Q: The target is a flavodoxin-like domain-containing protein from Anaerobutyricum.

Target sequence: MQLLKIYYAYFSPGNTTEKVVSHIASSFQNYPVESINLTDYATRQEDYYFKENELLIIGVPAYGGRVPAPVVDALRHFTGSNTPVVLVATYGNRDIDDTLIELKKNVIDKGFIPVGAASFVCQHTFLKECAEGRLMKKI

Starting minibinder: QSLKSFLARFVLVVAPLARSTGSYAEIWFFKRVNGNEYPYKKAKVGSDDDDDDDDDDILRLLYAIKQ

A: All structures and binding changes here are a model's predictions, not observations.

Q: The first variant makes Phe6Ile, Phe10His and Val13Leu in the binder's first helix. Phe6 lies among target Leu3, Ile6, Phe28, Leu55, Ile57 and Val86; Phe10 meets target Ile24, Val86, Ala117 and Ala118; Val13 also touches Ile24. What happens?

A: The calculation strongly disfavors it and finds no reliable pose. Shrinking one ring and making the other polar probably suits this hydrophobic surface poorly. The starting design stays.

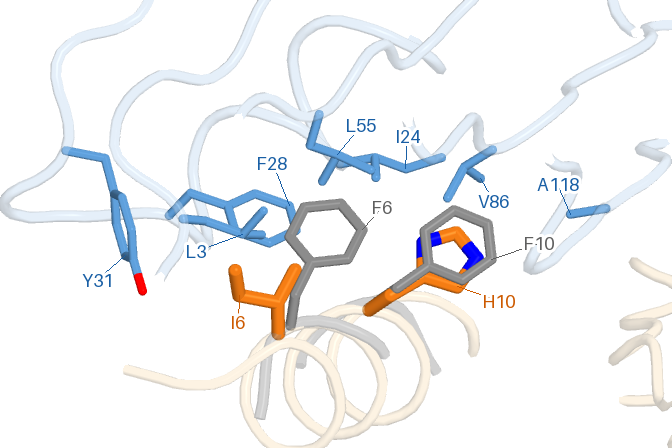
Phe6Ile and Phe10His near target Ile24, Phe28 and Val86, with old side chains gray, new ones orange and target residues blue. Dashes in these pictures mark polar contacts in a single prediction; the text goes by what most predictions agree on, which may be fewer bonds.

Q: What about Leu17Phe and Glu37Thr? Helical Leu17 touches target Val20, His23 and Phe120, while Glu37, on the second strand, forms a salt bridge with target Lys104.

A: The pair is expected to enhance affinity and becomes the best design so far. Phe17 rests on target Val20 and His23; Thr37 hydrogen-bonds through its backbone to target Lys104 and touches Pro114. Added packing may outweigh the lost salt bridge.

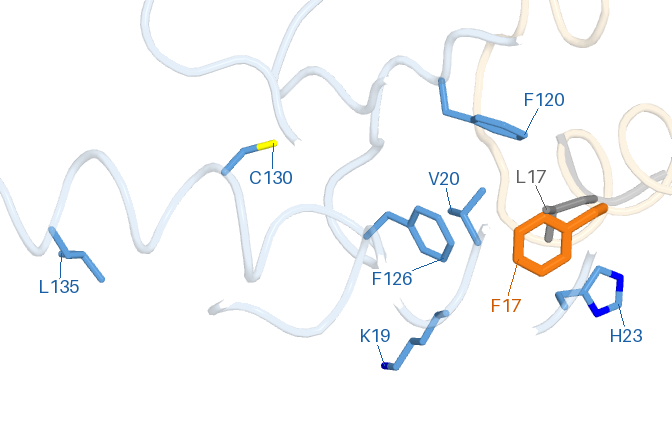
Leu17Phe beside target Val20, His23 and Phe120.

Q: Next come Gln1Met and Trp28Thr. Gln1 touches target Tyr31 and pairs backbones with Leu3. Trp28, on the first strand, covers target Leu100 and Ala117 through Ser119.

A: The calculation sees little difference, so neither is kept. Met1 adds contacts with target Ile6 and Phe28. Thr28 loses the ring's packing but retains the backbone bond to target Ala117. Either the effects cancel or both are small.

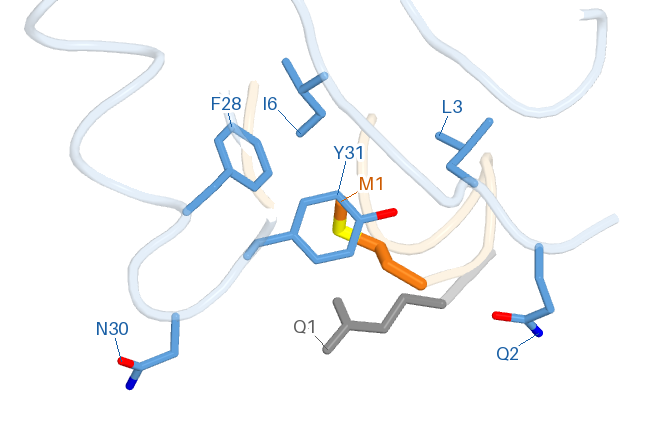
Gln1Met near target Ile6, Phe28 and Tyr31.

Q: And Leu3Ile, Ala25Leu and Lys41Ala? Helical Leu3 contacts target Met1 and Val115, strand residue Ala25 touches target Phe120, and Lys41 has no lasting contact.

A: This variant is superior by the score, and all three carry forward. Ile3 nestles against target Leu3, Pro84 and Val115, while Leu25 stays on target Phe120. The branched isoleucine may fit its hydrophobic patch better, though its contribution is not isolated.

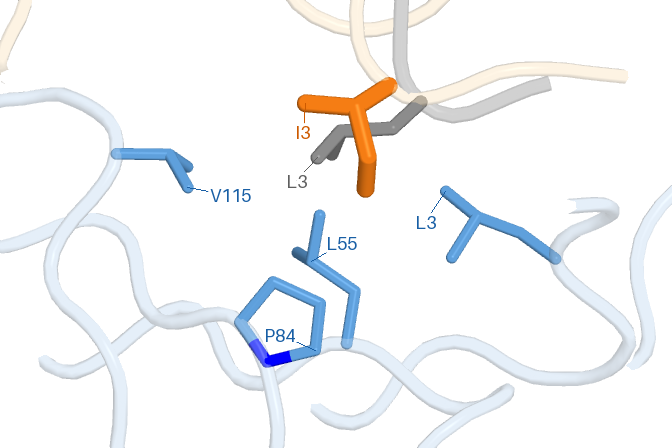
Leu3Ile among target Leu3, Pro84 and Val115.

Q: How do Phe30Glu and Asp49Gly fare? Strand residue Phe30 spans target Lys104 and Pro114 through Ala117, bonding to Val115's backbone. Loop residue Asp49 has no regular partner.

A: They are expected to reduce affinity sharply and are dropped. Glu30 forms a salt bridge with target Lys104, but the ring's packing disappears, as do backbone bonds from binder positions 24, 26 and 30. The ring probably anchors the strand pairing.

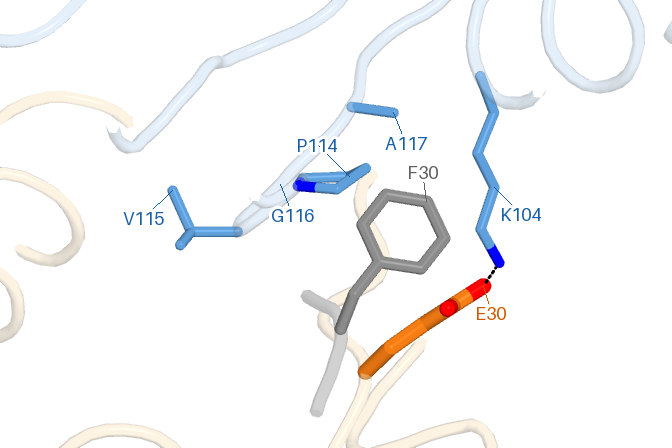
Phe30Glu beside target Lys104 and Pro114 through Ala117.

Q: Take Arg9Thr and Ala18Phe, both helical. Arg9 hydrogen-bonds to target Ser27's backbone and leans on Phe28; Ala18 touches target Phe120.

A: The result is far inferior by the score and is discarded. With no dependable pose, the cause is uncertain: Phe18 may crowd a space suited to alanine, and threonine lacks arginine's reach.

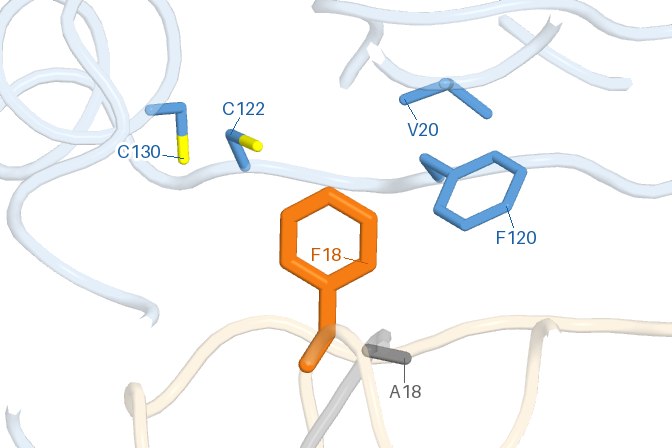
Ala18Phe near target Val20 and Phe120.

Q: What of Phe10Ile and Phe17Ile? These helix rings contact target Ile24, Val86 and Ala118, and target Val20, His23 and Phe126, respectively.

A: The calculation heavily disfavors them and cannot place the binder with confidence, so both rings stay. Isoleucine is hydrophobic too, which suggests that size and shape matter at one or both sites.

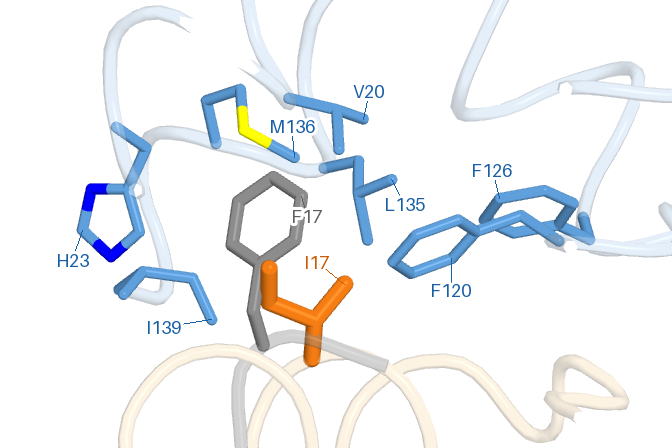
Phe17Ile near target Val20, His23 and Phe126.

Q: Suppose the edits are Leu25Ile, against target Phe120, and Asp48Glu, in a loop without steady target contact.

A: That is expected to reduce affinity and is set aside. Ile25 still touches target Phe120, and distant binder Gln1 loses target Tyr31. The contacts offer no clear explanation.

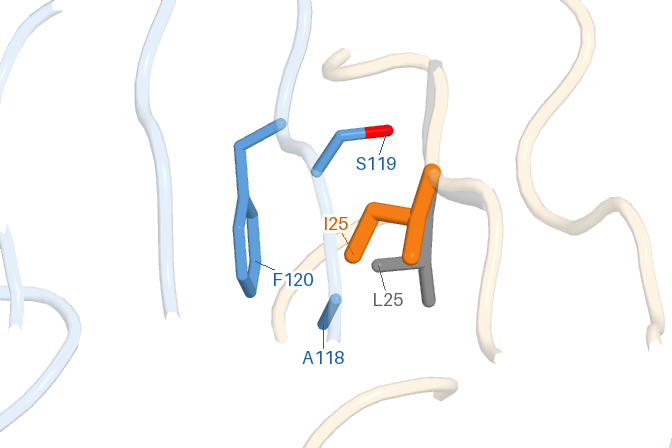
Leu25Ile beside target Ala118, Ser119 and Phe120.

Q: What follows from Ser2Asp, Arg9Gly and Val13Asn in the helix? Ser2 grazes target Met1 and Leu3, Arg9 holds target Ser27 and Phe28, and Val13 touches that same serine.

A: The variant is inferior by the score and is not retained. Asn13 gains a hydrogen bond to target His23, but Gly9 loses the bond to target Ser27, and Asp2 remains peripheral. Glycine may also loosen the helix.

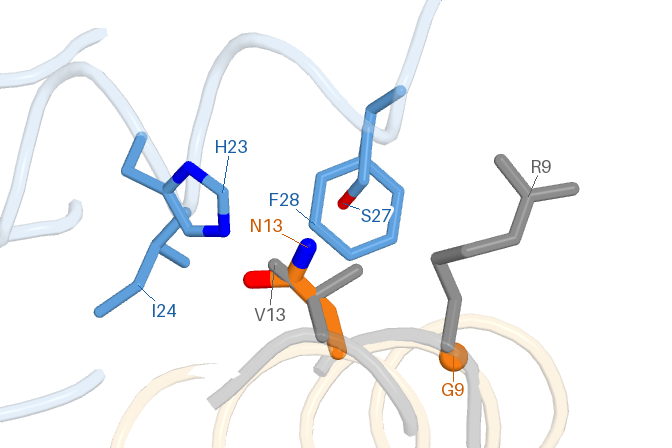
Val13Asn and Arg9Gly near target His23, Ser27 and Phe28.

Q: Consider Ser23Arg, Leu25Phe and Gly46Met. Loop residue Ser23 brushes target Phe120, Val121 and Gln123, Leu25 rests on that phenylalanine, and Gly46 has no stable contact.

A: A large reduction in affinity is expected, so none is kept. Arg23 makes only glancing contact and Phe25 stays on target Phe120, while binder Phe17 loses target Phe126 and binder Trp28 loses target Ala118 and Ser119. Extra bulk may displace these neighbors.

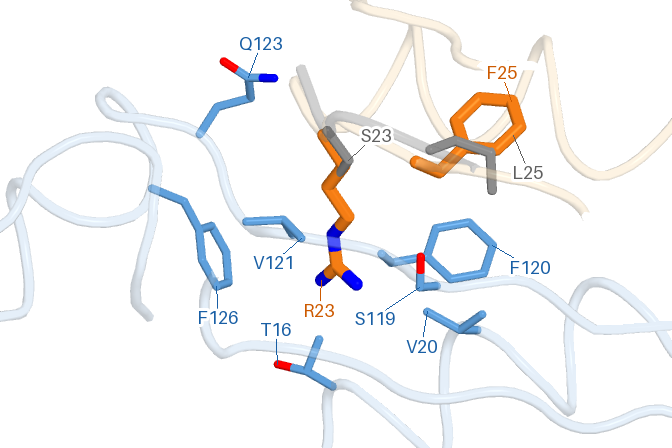
Ser23Arg and Leu25Phe near target Phe120, Val121 and Gln123.

Q: What if Trp28Thr comes with Tyr38Glu? Trp28 still covers target Leu100 and Ala117 through Ser119; Tyr38, on the second strand, has no steady partner.

A: The calculation favors this, making it the best design so far. Thr28 keeps only the backbone bond to target Ala117, and Glu38 gains no contact. Threonine suits strands and the tryptophan seems dispensable, but the contacts do not explain the gain.

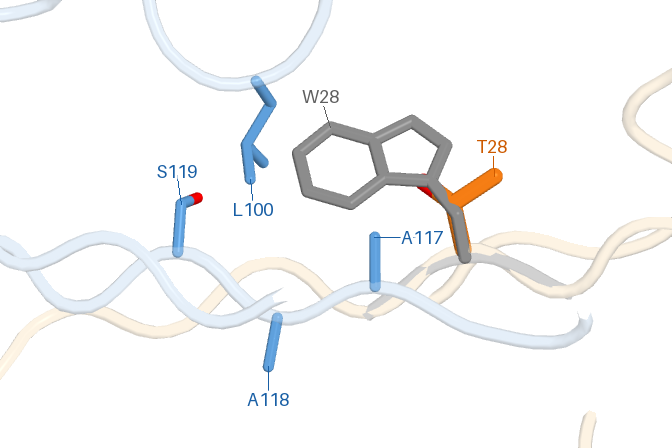
Trp28Thr beside target Leu100, Ala117 and Ser119.

Q: And Gly22Ala with Arg32Ala? Loop residue Gly22 hydrogen-bonds through its backbone to target Gln123, and strand residue Arg32 lies on target Ile113.

A: They are disfavored by the calculation and dropped. Ala22 preserves the bond, but Ala32 no longer reaches target Ile113. That loss, or strain in a loop suited to glycine, could be responsible.

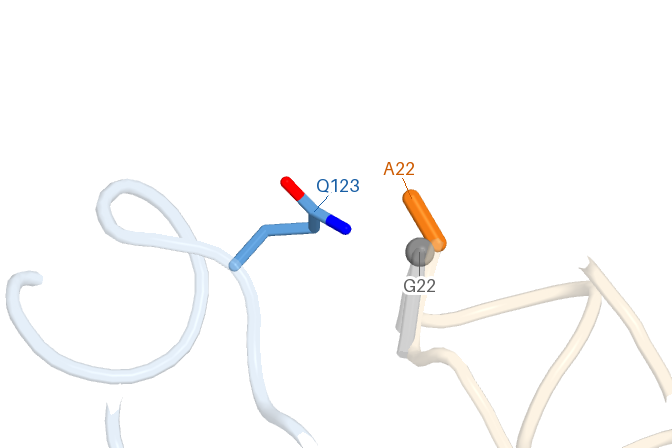
Gly22Ala beside target Gln123.

Q: How about Ser2Asp, Phe6Leu and Glu26Gln? Ser2 skims target Met1 and Leu3, and Phe6 fills its hydrophobic pocket. Glu26 pairs backbones with target Ser119, near the like-charged Asp97.

A: This is expected to reduce affinity, so the best design so far stands. Gln26 removes the like charge and keeps the pairing, and Asp2 hardly engages. Leu6 retains only target Phe28 and Leu55, so an underfilled pocket is the likely cost.

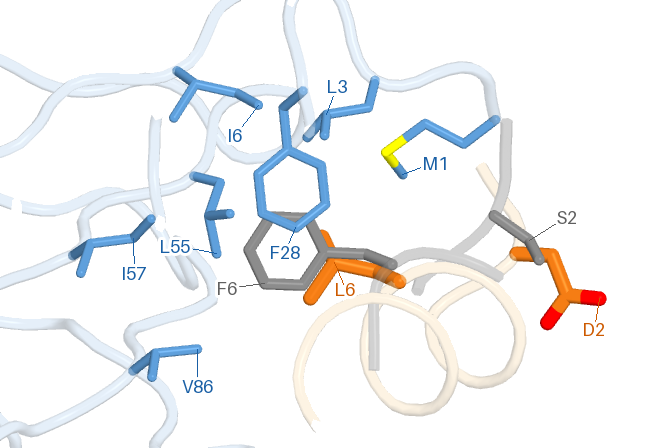
Phe6Leu and Ser2Asp near target Met1, Leu3, Phe28 and Leu55.

Q: On the first strand, what do Leu25Ala, Phe29Tyr and Arg32Glu do? Leu25 contacts target Ala118 and Phe120, Phe29 grazes target Val115 and Gly116, and Arg32 touches target Ile113.

A: They are superior by the score and carry forward. Ala25 still meets target Phe120, Tyr29 stays marginal, and Glu32 keeps target Ile113. Binder Ser2 gains a hydrogen bond to target Met1. The cause is unclear, but leucine at 25 appears unnecessary.

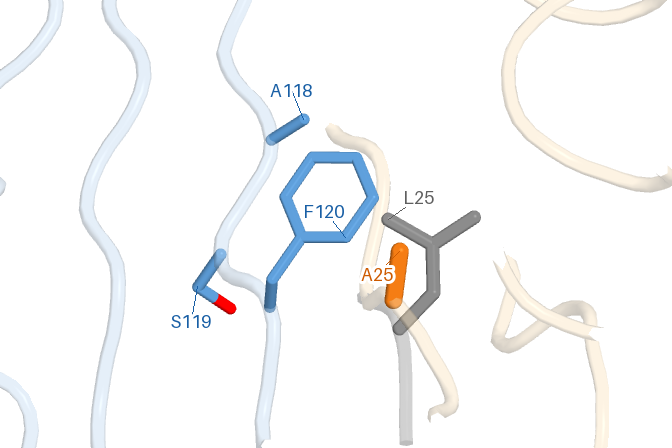
Leu25Ala beside target Ala118 and Phe120.

Q: Next are Gln1Met, Val13Ile and Tyr24Leu. Gln1 now lacks a steady contact, Val13 touches target Ser27, and strand residue Tyr24 both packs against and pairs backbones with target Val121.

A: Affinity is expected to stay about level, and none is adopted. Met1 reaches target Phe28 and Tyr31, and Ile13 adds target Ile24. Leu24 keeps only its backbone bond and binder Ser2 loses its contacts, perhaps offsetting the gains.

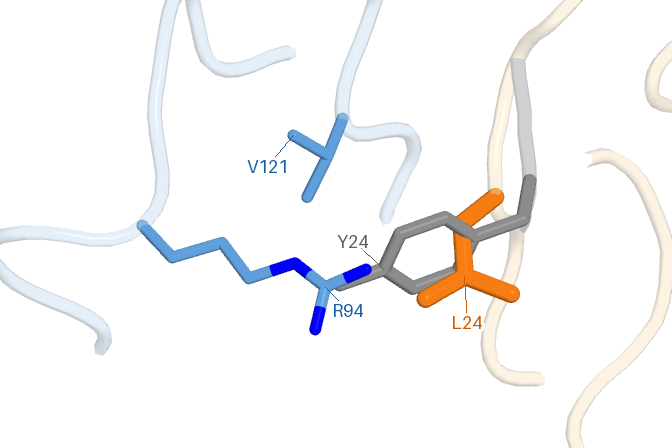
Tyr24Leu near target Arg94 and Val121.

Q: And Gln1Met with Ser2Thr and Ser23Val? Gln1 is unengaged, Ser2 bonds to target Met1 and touches Gln2 and Leu3, and Ser23 brushes target Val121, Cys122 and Phe126.

A: It is about even by the score and is not kept. Met1 again finds target Phe28 and Tyr31, and Val23 touches target Leu135, but Thr2 loses the hydrogen bond and binder Glu32 leaves target Ile113. This looks like another even trade.

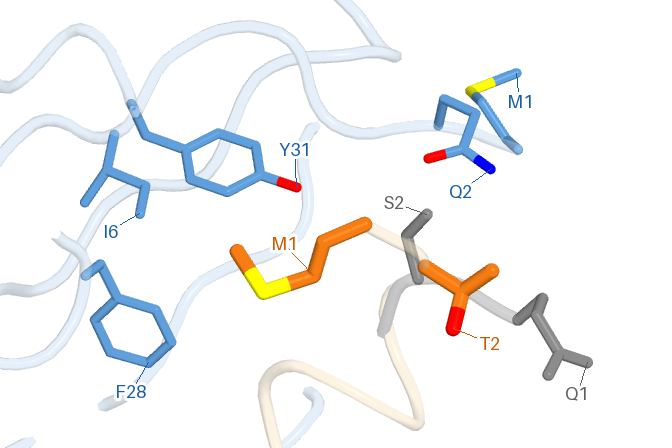
Gln1Met and Ser2Thr near target Met1, Gln2 and Tyr31, with the old binder laid onto the new pose.

Q: What about Arg9Leu, Ala25Glu and Asp49Glu? Arg9 bonds to target Ser27 and touches Phe28, Ala25 meets target Phe120, and Asp49 has no regular partner.

A: The calculation disfavors them, and they are dropped. Leu9 keeps target Phe28 but loses the hydrogen bond, while Glu25 puts a charge against target Phe120. Either could be costly.

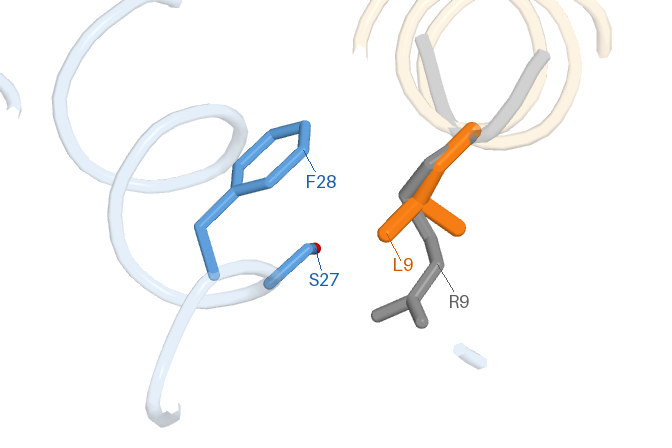
Arg9Leu beside target Ser27 and Phe28.

Q: Which design is best overall?

A: The variant that introduces Leu25Ala, Phe29Tyr and Arg32Glu. It also carries Leu3Ile, Leu17Phe, Trp28Thr, Glu37Thr, Tyr38Glu and Lys41Ala, has a confidently modelled interface, and is far superior to the start by the score.

Final sequence: QSIKSFLARFVLVVAPFARSTGSYAEITYFKEVNGNTEPYAKAKVGSDDDDDDDDDDILRLLYAIKQ

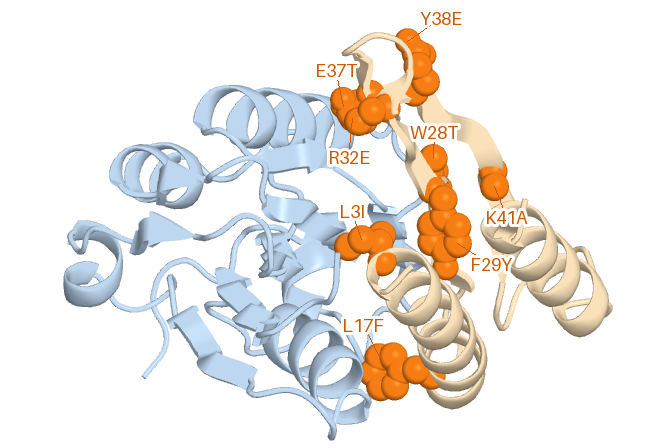
The final complex, with target pale blue, binder pale orange and side chains that differ from the start as orange spheres.

Q: What does this target want from a binder?

A: The predictions favor a hydrophobic helix face beside a strand that pairs with the target's backbone. On the binder's helix, that means phenylalanines at 6, 10 and 17, isoleucine at 3, a small residue at 18, and arginine at 9 to reach target Ser27. On the strand, positions 24, 26, 28 and 30 supply backbone bonds, with Phe30 covering target Pro114 through Ala117. Threonine suffices at 28 and 37, alanine or leucine suits 25, and a long side chain at 32 reaches target Ile113.

The predictions argue against shrinking the four phenylalanines, exchanging their packing for polar contacts, replacing Arg9, or putting a ring or charge at 25. Since every variant combines edits, these single-position preferences remain inferences.